Target, a HIT family diadenosine tetraphosphate hydrolase from Actinomycetes: MSESETGRDTEGPGGTNGTESASETLFERIIAREIPADIVYETDTTLAFRDISPQASTHVLVVPKARHRTVADLAAADPGLLAEVVATAAKVAELEGLHDGYRIVFNTGPDAGQTVFHVHAHVLGGEQLGHFGRSSQ

Starting binder, a 93-residue minibinder: MRIVKFEDGEAILQERNIGNAIVFVFKYNGRLYYILKKDGKYTAYVDYRDKSWSFELDEEQREEYERILDSEIDEEEVVRIVVERLDYVLSQQ

Predicted complex (target, then binder):
């Protein structure tokens, strides 16, 4: 492979093509309205918005506005804020009409599918959810 | 639903209209990318090493690509460009 074909090292034609940045988490950008989201509910300390790749009829993410990496970190640092996140999740379930049940899930770490290290609760419902803990459920 | 082709695979774009913006989500190179299309700009976002990284291509910058390529680039190609450029940014970290 020729060096002249690796234009990525030269930032493309005519110099820099595009603007790059690194900042706070993806969810902090949503909280700040830099990235639009379908907001379901908001308090002074929490935000709830729809997952754009839903895994159930209702799939809403609830985040604290203050960044913590995982639910364990949040529980240790600010258990009151964790309670507010759970309360917002319950409010979301009410607003979404999930009277027959819902699931609140916190994924921690890559093996659990956490890809954004800003704690978030998944509110899942609106249909019969599958069992977990057994591979045949 | 549209498919974006990369050298080593394909990804399915999931799209949602939010106000005057369109948001796409897909996986590339083991990561989940979030692409915002608003006001003629395309911005890819990805979380990596406790930050969100972004690469934005506005209309003027896109026209520069088109001039050098001597052809128009369609939306699938714009999405590929911003994702690949952002992936390159991450490789420098």
């Amino acid at each position: 492979m020729s060096e002249s074909e690796t234009g990525r090292d030269t930032e493309g034609p005519g110099g820099t093509n595009g603007t790059e940045s690194a900042s706070e988490t993806l969810f902090e950008r949503i909280i700040a309205r830099e990235i639009p989201a379908d907001i379901v509910y908001e308090t002074d300390t929490t935000l709830a918005f729809r997952d754009i790749s839903p895994q159930a009829s209702t799939h809403v993410l609830v985040v604290p506005k203050a960044r913590h990496r995982t639910v364990a970190d949040l529980a240790a640092a600010d258990p009151g804020l964790l309670a507010e996140v759970v309360a917002t999740a319950a409010k979301v379930a009410e607003l979404e009409g999930l009277h027959d049940g819902y699931r609140i899930v916190f994924n921690t770490g890559p093996d659990a599918g956490q890809t954004v290290f800003h704690v978030h609760a998944h509110v899942l419902g609106g249909e019969q959810l599958g069992h977990f803990g057994r591979s045949s459920q | 639903m549209r498919i974006v082709k990369f050298e080593d695979g394909e990804a399915i774009l999931q799209e949602r209209n939010i106000g005057n913006a369109i948001v796409f989500v897909f996986k590339y190179n083991g990561r989940l990318y979030y692409i915002l299309k608003k006001d003629g700009k395309y911005t890819a976002y990805v979380d990596y090493r406790d930050k969100s990284w972004s690469f934005e291509l506005d209309e003027e910058q896109r026209e520069e690509y088109e001039r050098i390529l001597d052809s128009e680039i369609d939306e699938e190609e714009v999405v590929r460009i911003v994702v690949e450029r952002l992936d390159y940014v991450l490789s420098q970290q």

The binder's sheet covers a largely nonpolar patch of target Leu26, Ile35, Pro36 and Ile52, bordered by Arg29. Its sixth strand pairs with the target's backbone between Thr19 and Glu24. All structures and outcomes here are computed, not measured. Mutations always refer to the binder.

## Round 1

Does a variant with Ala21 to Leu and Val23 to Glu outperform the starting design?

Result: No, it is predicted to bind far worse. In strand 3, Val23 rests on target Pro36, which Ala21 only grazes. The variant has no reliable pose, perhaps because a charge suits that nonpolar ring poorly.

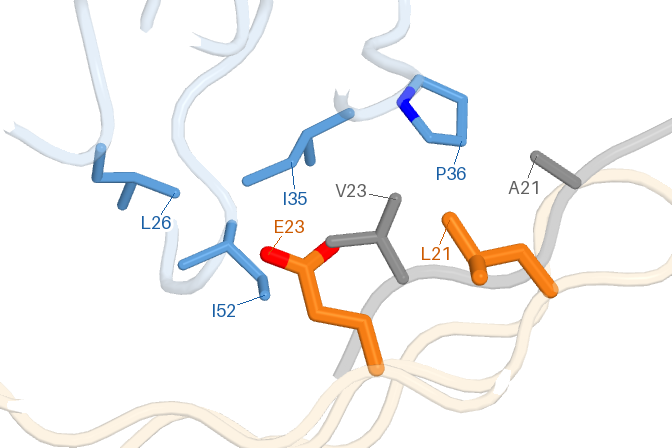
Val23 to Glu and Ala21 to Leu near target Pro36, with old side chains gray, new ones orange and target residues blue. Each close-up shows one of several predicted models, with close polar atoms joined by dashes; some don't hold up in repeat predictions, and the text doesn't count them.

## Round 2

Suppose Tyr34 to Lys and Val89 to Thr are introduced. What happens to binding?

Result: It is predicted to weaken greatly. Tyr34, in strand 4, covers target Leu26, Ile35 and Ile52, while Val89, in helix 2, meets target Glu20. No dependable pose emerges. Lysine may cover the patch poorly, but the two effects cannot be separated.

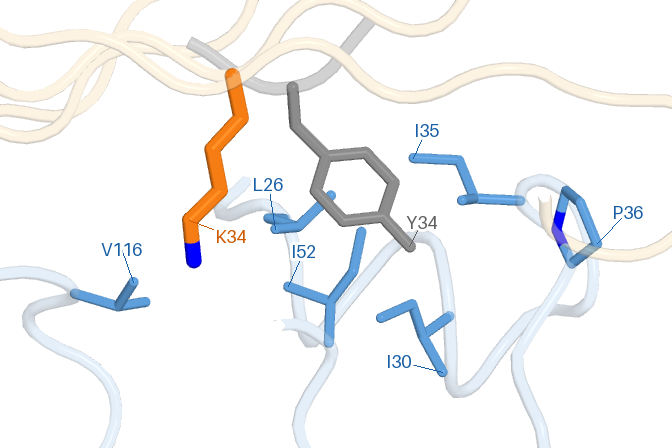
Tyr34 to Lys beside target Leu26, Ile35 and Ile52.

## Round 3

Is binding enhanced by Val25 to Phe, Asp50 to Leu and Lys51 to Asp?

Result: No, predicted binding is greatly diminished. Val25 lies against target Ile52, Asp50 forms a salt bridge from a loop to target Arg69, and Lys51 brushes target Glu24. The variant cannot be placed with confidence. Leucine cannot keep the bridge, phenylalanine may crowd its neighbor, and aspartate may repel the glutamate.

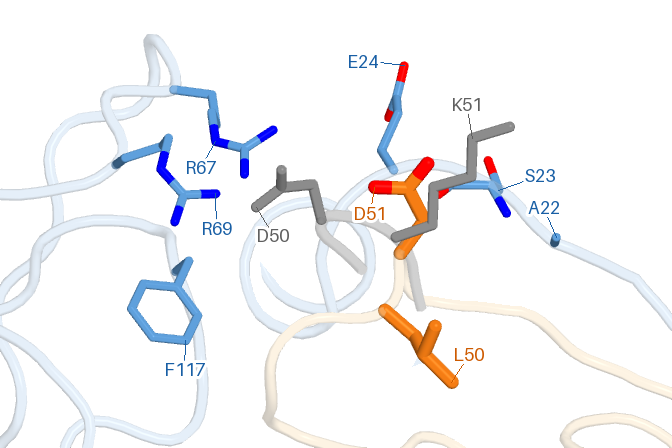
Asp50 to Leu and Lys51 to Asp, laid onto the earlier pose near target Glu24 and Arg69.

## Round 4

Do Arg16 to Lys and Leu32 to Gln improve, impair or maintain binding?

Result: They improve predicted binding, and this variant becomes the running best. In strand 2, Lys16 keeps arginine's contact with target Ile52 and adds a salt bridge to target Asp38. In strand 4, Leu32 only grazes target Thr115, whereas Gln32 hydrogen-bonds to it and lies against target Leu26 and Val116. Either polar pairing could help.

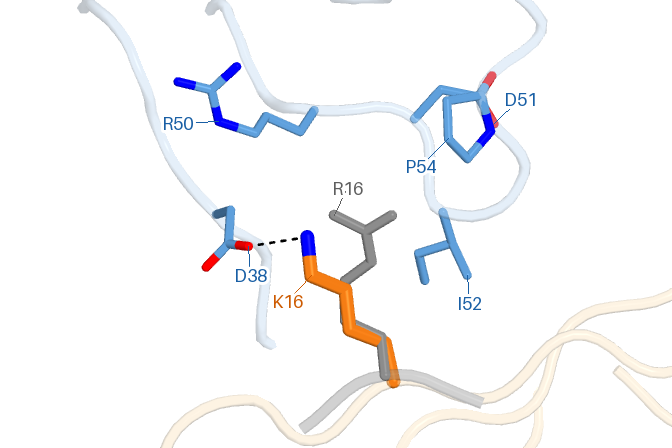
Arg16 to Lys beside target Asp38 and Ile52.

## Round 5

Does a variant with Ser52 to Glu and Val89 to Thr outperform the running best?

Result: No, its predicted binding falls far short. Ser52, in strand 6, hydrogen-bonds to the backbone of target Ser21 and Glu24, while Val89 now has no steady contact. The variant lacks a credible pose. Glutamate may be too large for serine's place, although Val89 to Thr also features in round 2's loss.

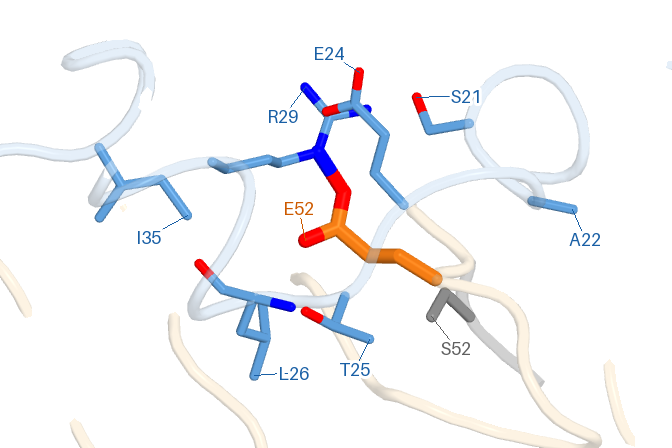
Ser52 to Glu near target Ser21 and Glu24.

## Round 6

What happens to binding with Leu36 to Val, Asp47 to Phe and Ser54 to Lys?

Result: It is predicted to improve greatly, giving a new running best in a shifted pose. In strand 5, Phe47 gives up aspartate's hydrogen bond to the backbone of target Leu26 but spreads across target Thr25, Leu26, Arg29 and Ile35. Val36 adds target Ile35 to leucine's contact with target Pro36.

Lys54 keeps strand 6 paired and forms a salt bridge with target Glu34, despite the like charge of target Arg29 nearby. Fuller nonpolar coverage and the new bridge plausibly both contribute.

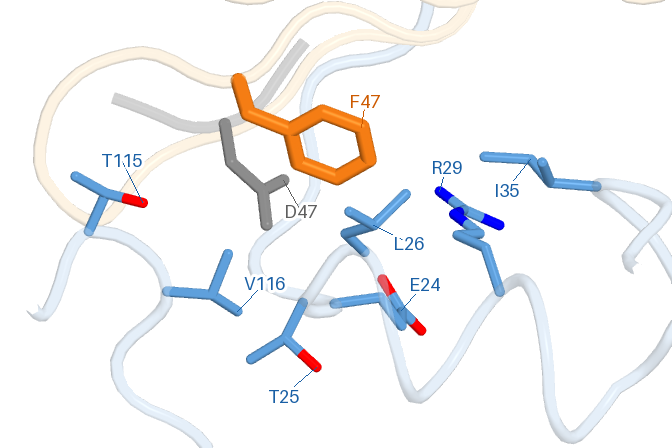
Asp47 to Phe among target Thr25, Leu26, Arg29 and Ile35.

## Round 7

Do Tyr45 to His, Phe47 to Lys and Gln61 to Arg enhance binding?

Result: No, they sharply diminish predicted binding. The two strand 5 rings cover target Arg29 and Ile35, while Gln61, in helix 1, skims target Asn17. No trustworthy pose remains. Probably the more polar replacements cover the patch poorly, and lysine may also repel the target's arginine.

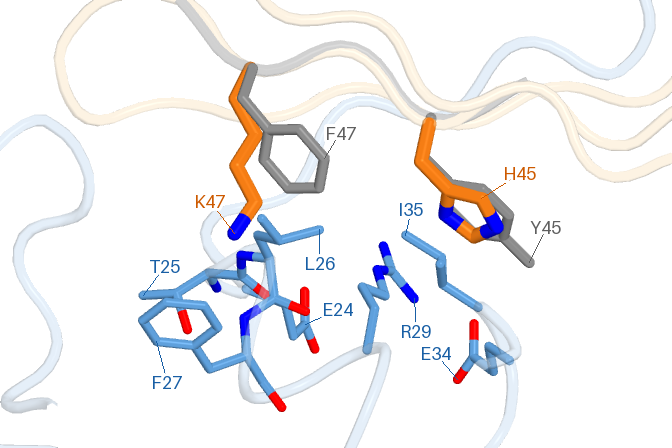
Phe47 to Lys and Tyr45 to His, laid onto the earlier pose near target Leu26, Arg29 and Ile35.

## Round 8

Do Val23 to Pro and Val89 to Leu improve, impair or maintain binding?

Result: They greatly impair predicted binding. Pro23 still meets target Pro36, and Leu89 loses valine's faint touch on target Thr19. The pose shifts, and binder Lys16 leaves target Ile52. Proline lacks a backbone NH and may distort strand 3.

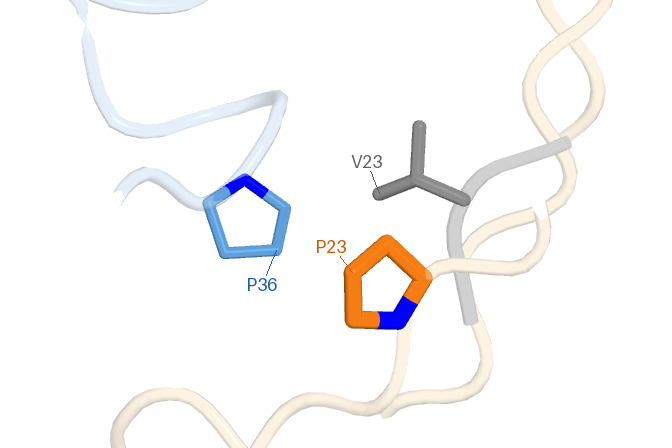
Val23 to Pro against target Pro36.

## Round 9

Does a variant with Glu15 to Val, Tyr34 to Arg and Arg85 to Lys outperform the running best?

Result: No, predicted performance is on par, so it is not kept. Arg34 retains target Leu26 and Ile35 and reaches target Ile52, so a positive charge here cannot alone explain round 2. Lys85 gains hydrogen bonds to the backbone of target Pro13 and Gly15, with no evident net benefit. Position 15 stays clear of the target.

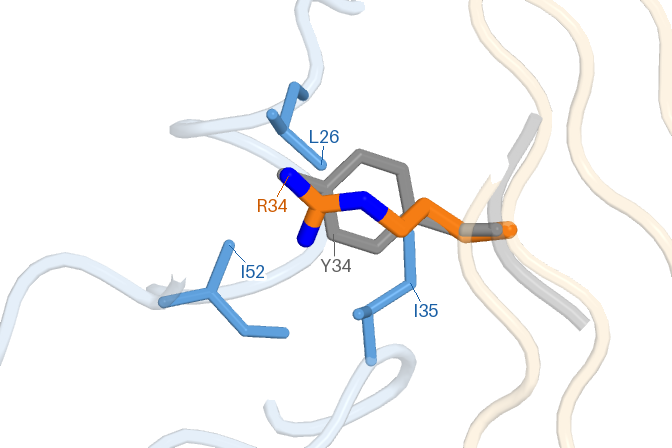
Tyr34 to Arg against target Leu26, Ile35 and Ile52.

## Round 10

Suppose Lys16 to Arg and Gln61 to Arg are introduced. What happens to binding?

Result: Little change is predicted, and the running best stays. Arg16 still rests on target Ile52 and adds a hydrogen bond to its backbone. Arg61 only skims the loop around target Asn17. This suggests that either basic residue serves at 16, and that round 7's loss comes mainly from strand 5.

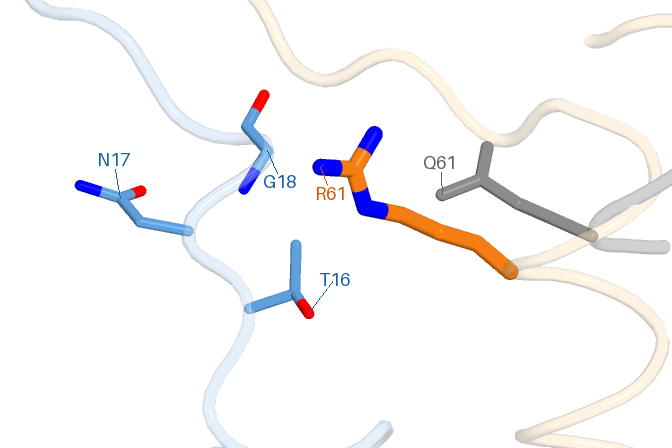
Gln61 to Arg near target Thr16, Asn17 and Gly18.

## Round 11

Is binding enhanced by Lys16 to Glu, Tyr34 to Trp and Phe47 to Tyr?

Result: No, predicted binding drops steeply. Tyr47 hydrogen-bonds to target Arg29 but loses target Ile35, and binder Tyr45 parts from target Glu34. Trp34 adds contact with target Ile52, which Glu16 also still touches. The hydroxyl, the bulkier ring or the reversed charge near target Asp38 could each be responsible.

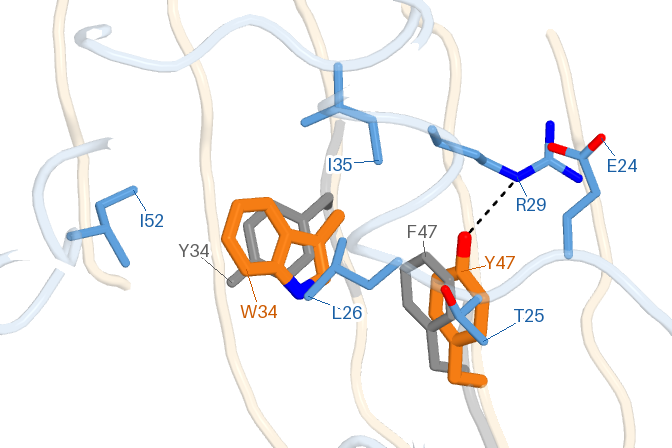
Phe47 to Tyr and Tyr34 to Trp near target Leu26, Arg29, Ile35 and Ile52.

## Round 12

Do Gln14 to Tyr, Ala21 to Leu and Glu56 to Ser improve, impair or maintain binding?

Result: They impair predicted binding. In strand 2, Tyr14 trades glutamine's hydrogen bond to target Ser53 for packing and a backbone hydrogen bond at target Ile52. Leu21 settles on target Pro36, and Ser56 loses a faint contact with target Gly18. These contacts do not clearly explain the decline.

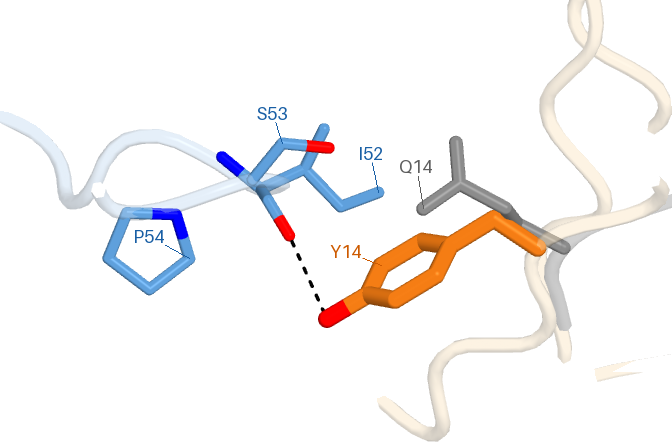
Gln14 to Tyr beside target Ile52 and Ser53.

## Round 13

Does a variant with Tyr45 to Phe and Asp50 to Glu outperform the running best?

Result: Yes, it is predicted to bind better and takes over. Phe45 loses tyrosine's hydrogen bond to target Glu34 but still covers target Arg29, Glu34 and Ile35, so the hydroxyl appears dispensable. Asp50 no longer has a steady partner, whereas Glu50, one carbon longer, restores the salt bridge to target Arg69. That reach may explain the gain, though neither mutation is tested alone.

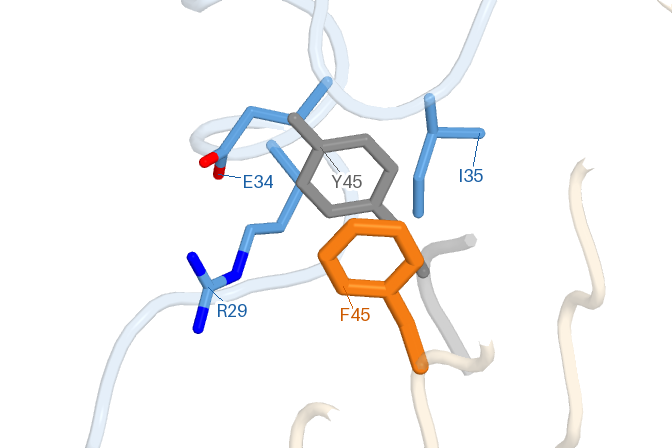
Tyr45 to Phe against target Arg29, Glu34 and Ile35.

## Round 14

What happens to binding with Lys38 to Arg and Glu56 to Pro?

Result: It is predicted to weaken. In strand 4, Arg38 brushes target Arg33, Glu34 and Pro36, where lysine has no steady contact. Pro56 grazes target Gly18 instead of Asn17, and the pose shifts. Proline may disturb strand 6, which pairs with the target.

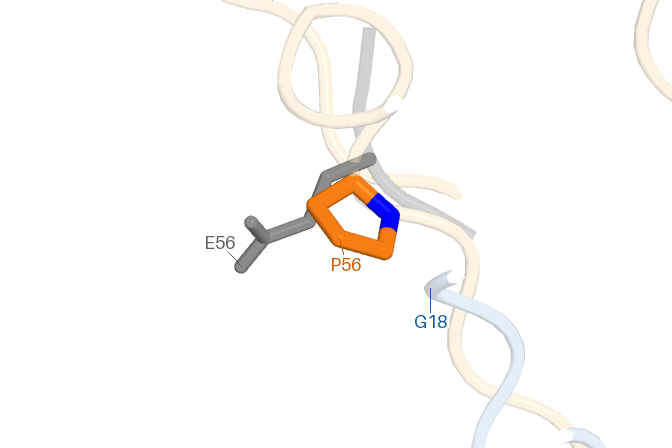
Glu56 to Pro near target Gly18, with the old binder laid onto the new pose.

## Round 15

Do Lys51 to Asn and Glu60 to Met enhance binding?

Result: No, predicted binding is diminished. Lys51 lies against target Ser21, but the shorter asparagine only grazes target Ala22. In helix 1, Met60 reaches target Asn17 and Gly18, where glutamate has no steady contact, and the pose shifts. The new packing may not repay what strand 6 loses.

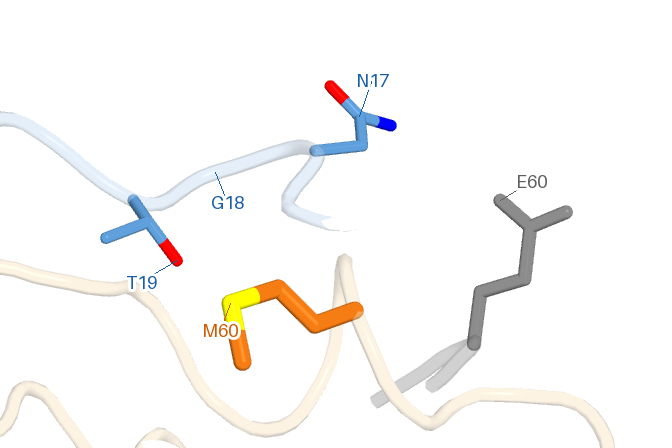
Glu60 to Met near target Asn17 and Gly18, with the old binder laid onto the new pose.

## Round 16

Do Ile35 to Val, Lys38 to Arg and Leu86 to Phe improve, impair or maintain binding?

Result: They roughly maintain predicted binding and are not kept. Binder positions 35 and 86 make no steady target contact before or after, and Arg38 just brushes target Arg33 and Pro36. Its apparent tolerance here points to Pro56 as the likelier cause of round 14's loss.

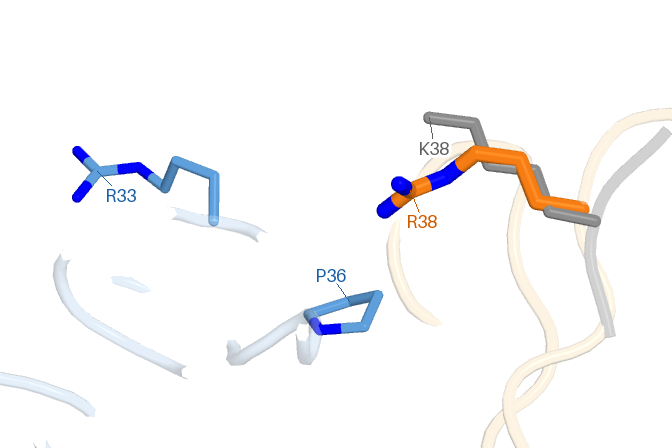
Lys38 to Arg near target Arg33 and Pro36.

## The overall best

The best design comes from round 13 and is predicted to bind far better than the start, with a confidently modelled interface. It carries Arg16 to Lys, Leu32 to Gln, Leu36 to Val, Tyr45 to Phe, Asp47 to Phe, Asp50 to Glu and Ser54 to Lys.

Final sequence: MRIVKFEDGEAILQEKNIGNAIVFVFKYNGRQYYIVKKDGKYTAFVFYREKSWKFELDEEQREEYERILDSEIDEEEVVRIVVERLDYVLSQQ

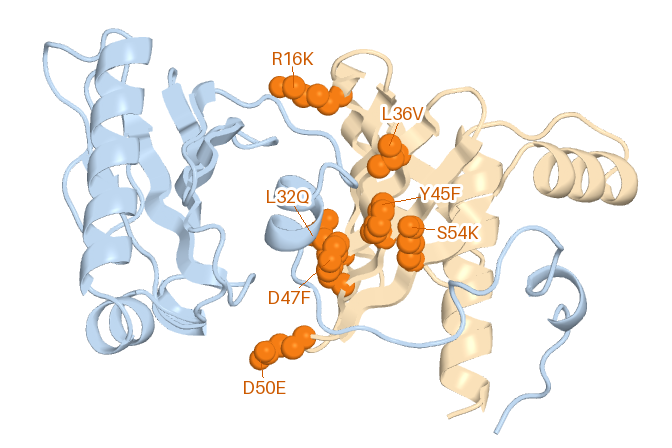
The final complex, with the target pale blue, the binder pale orange and side chains that differ from the start as orange spheres.

## What this target wants

The predictions favor nonpolar coverage of the central patch. Binder Phe45 and Phe47 cover target Ile35 and the flank of Arg29, with Phe47 and Tyr34 also covering target Leu26, though arginine appears tolerated at 34. Binder Ile18, Val23 and Val36 surround target Pro36, while Val25 and a long basic side chain at 16 meet target Ile52.

At the rim, they favor polar partners with enough reach: binder Glu50 for target Arg69, Lys54 for target Glu34 and Gln14 for target Ser53. Strand 6 pairs with the target's backbone, with a small serine at 52 and lysine at 51.

Since mutations always come in groups, the cautions are inferences. The predictions disfavor proline in the contacting strands, charge at binder positions 23, 47 or 52, and more polar rings at 45 and 47. Extra contacts with the glycine-rich loop near the target's N-terminus bring no evident gain by themselves.